A binder to this site on human C11orf68 faces a mixed surface: an exposed strand edge with backbone groups free to hydrogen bond, beside leucine and valine side chains interspersed with charged arginines. The starting design is an 80-residue minibinder. All structures and outcomes here come from comparing computed predictions, and none is measured.

Target: EDGFTAEHLAAEAMAADMDPWLVFDARTTPATELDAWLAKYPPSQVTRYGDPGSPNSEPVGWIAVYGQGYSPNSGDVQGLQAAWEALQTSGRPITPGTLRQLAITHHVLSGKWLMHLAPGFKLDHAWAGIARAVVEGQLQVAKVSPRAKEGGRQVICVYTDDFTDRLGVLEADSAIRAAGIKCLLTYKPDVYTYLGIYRANRWHLCPTLYESRFQLGGSARGSRVLDRANNVELT

Starting binder: SETIEVTVTEETSPEEVAEEIVKALEEGAEKVRLTAYGREAIERAMEAILIVAKRLGYRITVTIEKEDGKTIYTISLEKE

In silico complex, binder last:
Amino acid sequence: EDGFTAEHLAAEAMAADMDPWLVFDARTTPATELDAWLAKYPPSQVTRYGDPGSPNSEPVGWIAVYGQGYSPNSGDVQGLQAAWEALQTSGRPITPGTLRQLAITHHVLSGKWLMHLAPGFKLDHAWAGIARAVVEGQLQVAKVSPRAKEGGRQVICVYTDDFTDRLGVLEADSAIRAAGIKCLLTYKPDVYTYLGIYRANRWHLCPTLYESRFQLGGSARGSRVLDRANNVELT
Amino acid sequence: SETIEVTVTEETSPEEVAEEIVKALEEGAEKVRLTAYGREAIERAMEAILIVAKRLGYRITVTIEKEDGKTIYTISLEKE
């Protein structure tokens, strides 16, 4: 994608982050209320700006479920961004290892599995499965975009707390698959998001660390997870 | 049976372990198991595995398991 398109997508993502979110917070809400909440706010019907006929009358940036163990900690994002700017003018090489070290130094270690689905039953069903997994404790935090663009796909993000913990990332993939999800998943550390580094970037960095592909009957884990940059399959 | 067992610690050289693994795989080992306890050892073991992958030049499969608080990496080759 060209840089104009990437800048537009980044601006829309920032606006969504700043608008109100619809949140089911298991830390303060009994699990028995989840199914009613899911029925009231299916992501295929919750509109970005509160369209007539939708269950929301106000803009919604994201729909989210927080698990019992959720502890909001984005790390030192401001320090990360400042160090990133200094690094760019330093003449030092910018590599995936550079980004990993910045994330570790500033404690910005979260990342997410992503899936993109068209609005409709498959999206709502996938989200419901993920939300239940979060409330039941197999996953910690997830969010899904509301319906915003005509004919556009929506995204479900399933967070993990440390992208350097490969076993934890694989365990989250397994929990997603146990919820019945069969589509392609891609994994992106939040450090790339906070620095505005997308697929088309001038450093040729790849923000996607892993791809997960569903594999029935061929693997004990139910998926093939590929570290494409290092050409290693993780199982 | 060609399974090579390696215990990785915080003092382990990933480069030396990677060299041993590549040699073992080239000599016919079918599996290599690396066992690591603690964050530093776990990272050193994976670092060694990534060095192996780079040297071999083809895709390898790594199984990651946890047993009794230890992380076990298993490298297997599937030949057809």
């Amino acid at each position: 994608e060209d840089g104009f398109t990437a800048e537009h997508l980044a601006a829309e993502a920032m606006a969504a982050d700043m608008d109100p979110w619809l949140v089911f917070d298991a830390r303060t809400t009994p699990a028995t209320e989840l199914d009613a909440w899911l029925a009231k706010y299916p992501p295929s019907q919750v509109t970005r700006y509160g369209d007539p006929g939708s269950p929301n009358s106000e803009p919604v940036g994201w729909i989210a479920v927080y698990g019992q163990g959720y502890s909001p900690n984005s790390g030192d994002v401001q320090g990360l961004q400042a160090a990133w700017e200094a690094l760019q003018t330093s003449g030092r090489p910018i590599t995936p290892g550079t980004l990993r070290q910045l994330a570790i130094t500033h404690h910005v270690l979260s990342g997410k599995w992503l899936m993109h689905l068209a609005p409709g039953f498959k999206l709502d069903h996938a989200w419901a499965g993920i939300a239940r997994a979060v409330v039941e404790g197999q996953l910690q935090v997830a969010k899904v975009s509301p319906r915003a663009k005509e004919g556009g796909r929506q995204v479900i993000c399933v967070y993990t707390d440390d992208f350097t913990d490969r076993l934890g990332v694989l365990e989250a993939d397994s929990a997603i698959r146990a919820a019945g999800i069969k589509c392609l998943l891609t994994y992106k550390p939040d450090v790339y998001t906070y620095l505005g580094i997308y697929r088309a970037n001038r450093w040729h960095l790849c923000p996607t660390l892993y791809e997960s592909r569903f594999q029935l009957g061929g693997s004990a884990r139910g998926s093939r997870v590929l570290d494409r940059a290092n050409n290693v399959e993780l199982t | 049976s060609e399974t090579i067992e390696v215990t990785v610690t915080e003092e382990t050289s990933p480069e030396e372990v990677a060299e041993e693994i590549v040699k073992a795989l080239e000599e016919g080992a079918e599996k290599v198991r690396l066992t690591a306890y603690g964050r530093e050892a776990i990272e050193r073991a994976m670092e060694a595995i990534l060095i192996v992958a780079k040297r071999l030049g083809y895709r390898i499969t790594v199984t990651i398991e946890k047993e009794d608080g230890k992380t076990i990496y298993t490298i297997s080759l599937e030949k057809e």

In the starting model, binder strand 3 pairs with target Glu233 and Thr235, while helix 2 lies against target Arg166 and Asn230. Each trial mutates the template, the best binder so far.

## Trial 1: I42L/M46L/L50V

On binder helix 2, Met46 touches target Arg166, Leu50 touches target Asn230, and Ile42 has no stable partner. Predicted binding goes down sharply with these mutations. The model finds no reliable placement, and the loss cannot be assigned to any single change.

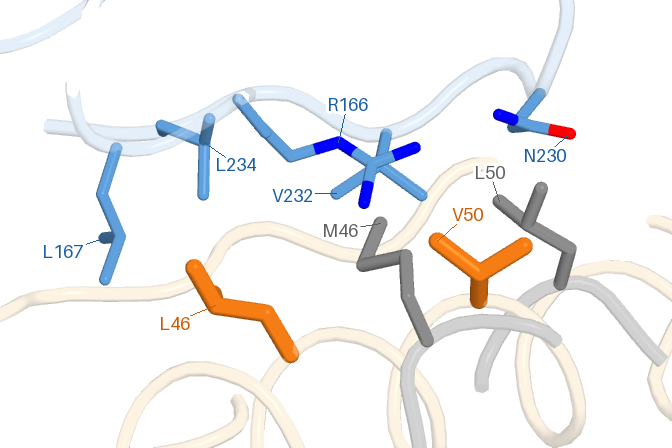
M46L/L50V near target Arg166 and Asn230, with old side chains gray, new ones orange and target residues blue. In every panel, a dashed line is a polar contact in that particular model; the text counts only contacts that most of the models share.

## Trial 2: M46L/L50I/Y73I

The binder's partners for target Arg166 and Asn230 change again, along with Tyr73, which makes no lasting contact from strand 4. With these mutations, the binder is expected to bind much less tightly. No convincing complex forms, and suspicion falls on the recurring M46L.

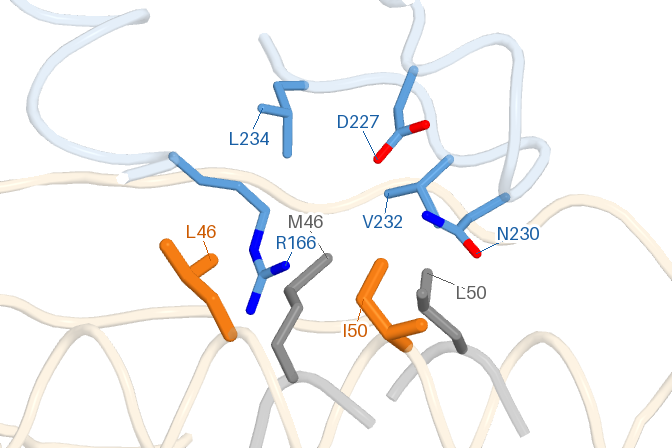
M46L/L50I beside target Arg166, Asn230 and Leu234.

## Trial 3: M46L/L50I/I64L

The same helix pair accompanies a mutation of binder Ile64, which touches target Leu234 and bonds to the Thr235 backbone. Per the model, the set probably impairs recognition severely. Leu46 shifts to target Leu167, while Ile50 meets Arg166 and Asn230. Leu64 keeps its backbone bond but trades Leu234 for Arg221, possibly weakening hydrophobic packing.

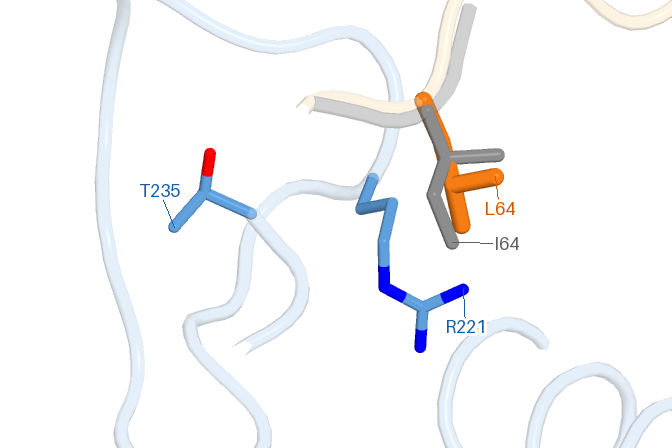
I64L near target Arg221 and Thr235, with the old binder overlaid on the new pose.

## Trial 4: Y58S/I60N/V62M/I64Y

Binder Tyr58 grazes target Asn231, Ile60 and Val62 rest on Val232, and Ile64 on Leu234. Relative to the template, these mutations seem to strongly disfavor complex formation. The model cannot settle on a pose, perhaps because the pairing strand loses β-branched residues, which favor an extended backbone.

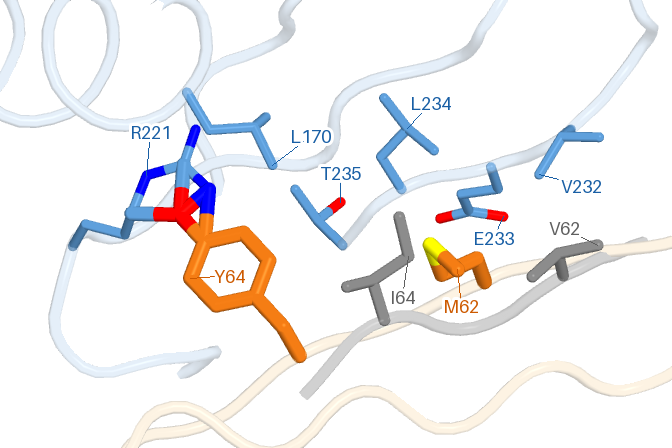
V62M/I64Y near target Val232 and Leu234, with the old binder overlaid on the new pose.

## Trial 5: M46L/L50I/T71V

The helix pair facing target Arg166 and Asn230 changes with binder Thr71, a strand 4 residue outside the interface. Predicted binding drops steeply, leaving no dependable pose. Every set containing M46L has fared badly, though none isolates it.

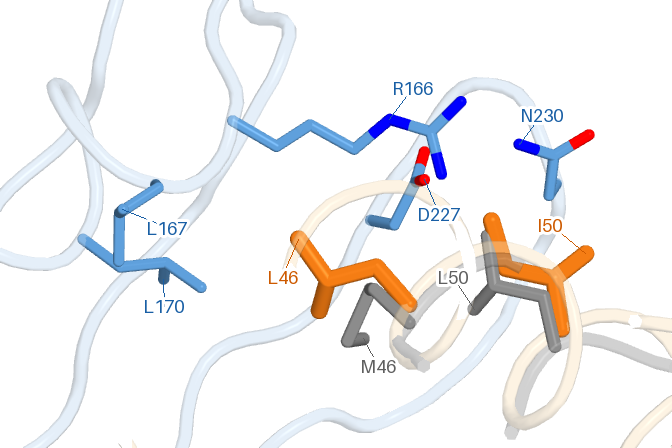
M46L/L50I near target Arg166, Leu167 and Asn230, with the old binder overlaid on the new pose.

## Trial 6: E43D/M46W/L50I/V52A

Binder Met46 and Leu50 contact target Arg166 and Asn230, whereas their helix neighbors Glu43 and Val52 lack steady partners. With these mutations, the binder is expected to bind more tightly, and it becomes the template.

Trp46 spans target Arg166 and Leu234, Asp43 forms a salt bridge with Arg100, and Ile50 keeps Asn230. Elsewhere, binder Tyr73 hydrogen bonds to Arg166, Glu78 pairs with Arg224, and Arg39 reaches Ile104. The broad indole plausibly covers both an arginine and a leucine better than a smaller side chain can, but credit belongs to the whole set.

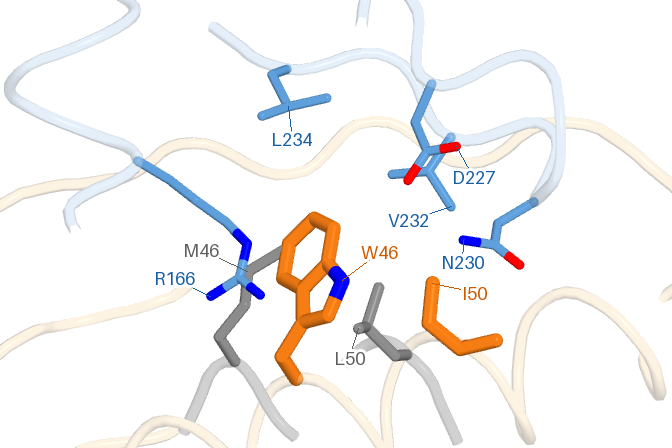
M46W/L50I beside target Arg166, Asn230 and Leu234.

## Trial 7: D43E/I51W

Binder Asp43 pairs with target Arg100, while Ile51, also on helix 2, has no regular contact. Per the model, these mutations probably enhance recognition, and both carry forward.

Glu43 bridges target Arg100 and Arg166 and touches Thr164. Binder Glu47 also pairs with Arg100, Ile60 adds a backbone bond to Asn231, and Ile64 meets Leu234. Trp51 finds no partner, so glutamate's longer reach is the likelier cause. The starting Glu43 was unpaired, suggesting that its value depends on the surrounding mutations.

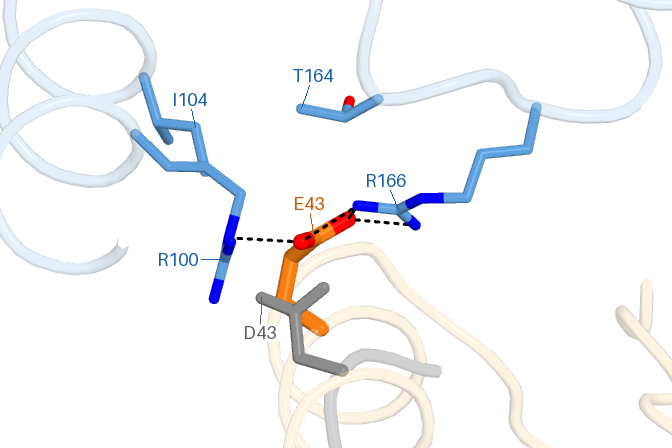
D43E among target Arg100, Thr164 and Arg166.

## Trial 8: R59Q/I64N

Binder loop residue Arg59 lies against target Leu226 and hydrogen bonds to Asn231, close to the like-charged Arg224. Binder Ile64 nestles among Arg166, Leu167, Leu170 and Leu234. Relative to the template, the pair seems to greatly disfavor complex formation. The predicted placement becomes unreliable. A polar amide probably suits the leucine-lined patch poorly, though losing Arg59 may also matter.

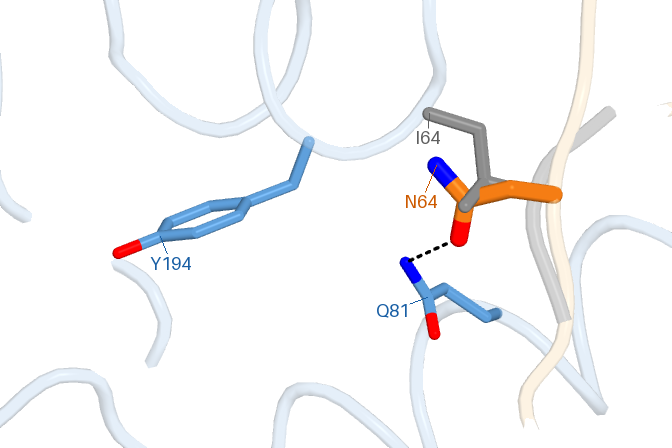
I64N with target Gln81 and Tyr194, the old binder overlaid on the new pose.

## Trial 9: W51I/R59K/E78K

Binder Trp51 has no steady partner, Arg59 contacts target Leu226 and Asn231, and Glu78 pairs with Arg224 near Glu233. Predicted binding goes down. Lys78 switches to target Glu233, but Lys59 holds nothing, and the Glu47 salt bridge and the Ile60 bond to Asn231 disappear. Lysine may be unable to replace arginine's flat, hydrogen-bonding guanidinium.

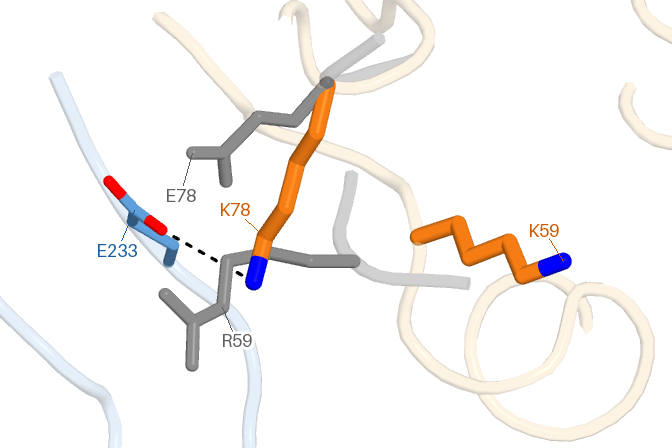
R59K/E78K with target Glu233, the old binder overlaid on the new pose.

## Trial 10: W51I/T71I

Neither binder Trp51 nor Thr71 consistently touches the target. With these mutations, the binder is expected to bind more tightly, and it becomes the template. Neither isoleucine engages the target, so contacts do not explain the gain. Better packing within the binder is one possibility.

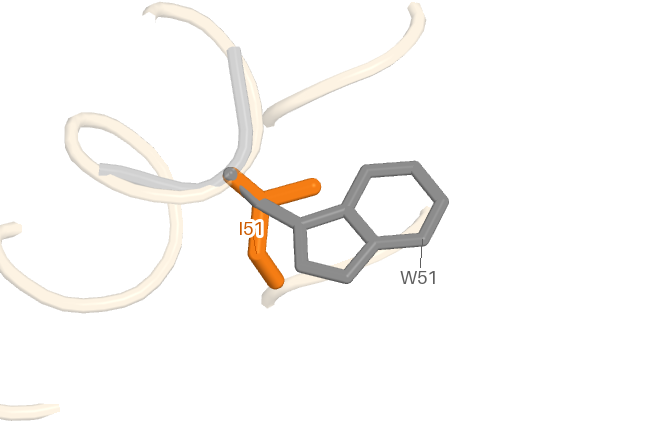
W51I, with no target residue close enough to draw.

## Trial 11: E20R/K66R

Binder Glu20 sits off the interface on helix 1, and Lys66 on strand 3 brushes target Leu167. Per the model, the pair probably leaves recognition intact, and the template stays. Arg66 lies against Leu167 and forms a salt bridge with target Asp165, whose benefit may be offset by the cost of shedding water.

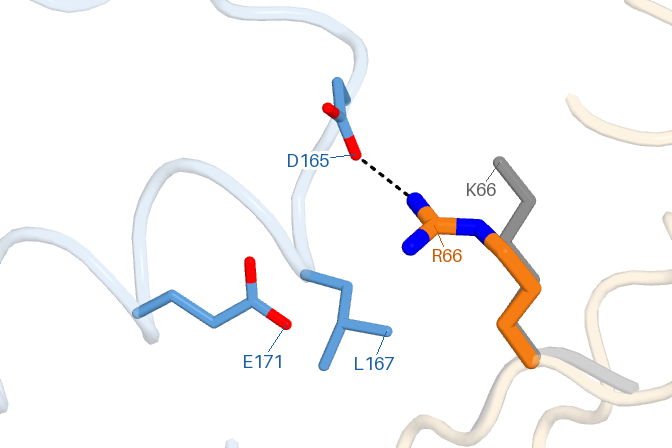
K66R near target Asp165, Leu167 and Glu171.

## Trial 12: T63V/K66R

Binder Thr63 hydrogen bonds to target Thr235, and Lys66 skims Leu167. Relative to the template, these mutations seem to leave predicted complex formation unaffected, and neither is kept. Val63 substitutes packing for the hydrogen bond, and Arg66 again reaches target Asp165. Binder Glu47 loses Arg100 and Ile64 loses Arg166, so small gains and losses may cancel.

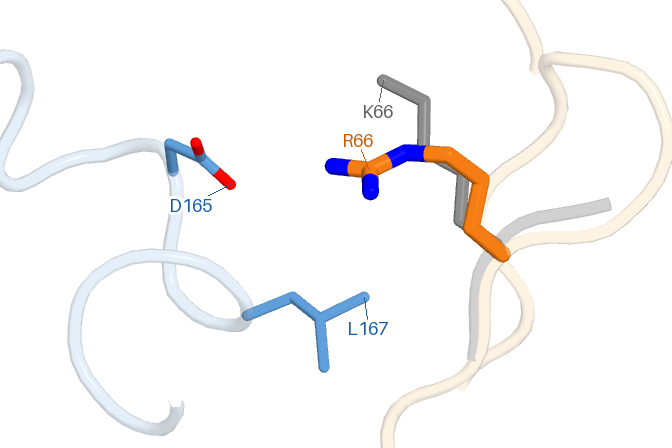
K66R beside target Asp165 and Leu167.

## Trial 13: Y58H

Binder loop residue Tyr58 only grazes target Asn231. Predicted binding stays about level, and the template stands. His58 touches Asn231 just as lightly, suggesting a peripheral position. Binder Arg39 and Ile64 pick up target Ile104 and Leu170, respectively, while Glu47 loses Arg100.

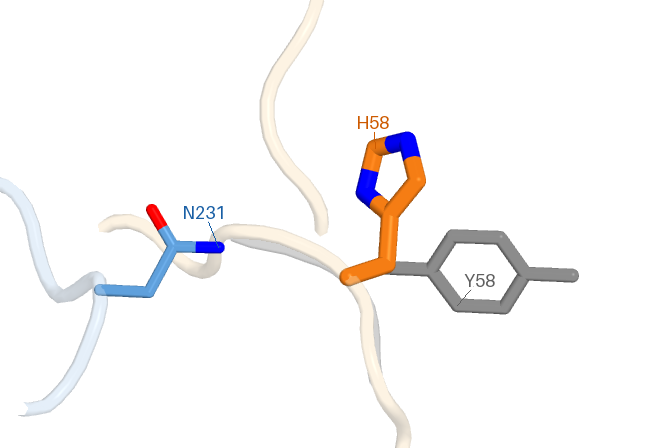
Y58H beside target Asn231.

## Trial 14: I60R/E65I

Binder Ile60 rests on target Val232 and bonds to the backbone of Asn231 and Glu233, while Glu65 brushes Leu167. With these mutations, the binder is expected to bind less tightly. Arg60 keeps the backbone bonds but loses Val232, suggesting that strand pairing needs hydrophobic support. Binder Trp46, Thr63 and Glu78 also lose target Leu234, Thr235 and Arg224, respectively.

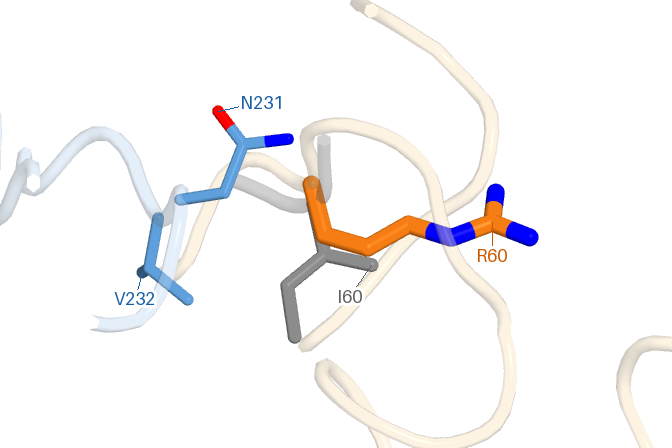
I60R beside target Asn231 and Val232.

## What the target wants

The best design comes from trial 10. It carries M46W/L50I/V52A/T71I and is predicted to bind far better than the start.

Final binder: SETIEVTVTEETSPEEVAEEIVKALEEGAEKVRLTAYGREAIERAWEAIIIAAKRLGYRITVTIEKEDGKIIYTISLEKE

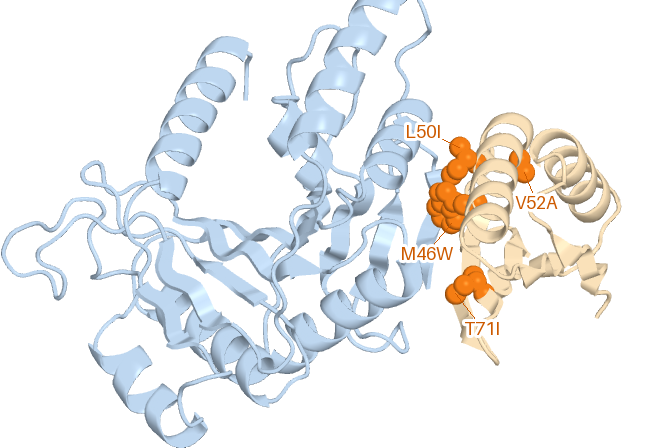
The final complex, with the target pale blue, the binder pale orange and side chains that differ from the start as orange spheres.

The predictions favor a binder strand paired with target Asn231 through Thr235, with β-branched hydrophobic residues at binder positions 60 and 62 over Val232, and at 64 against Leu167 and Leu234. On helix 2, they favor a large aromatic at 46 across target Arg166 and Leu234, a glutamate at 43 reaching Arg100 and Arg166, and an aliphatic residue at 50 against Asn230. Binder Arg59, Tyr73 and Glu78 supply the surrounding polar contacts, while positions 58, 63 and 66 tolerate the substitutions tried.

Judging from mutations made in combination, the predictions argue against leucine at 46, polar residues at 60 or 64, loss of β-branching at 60, 62 or 64, and replacing Arg59.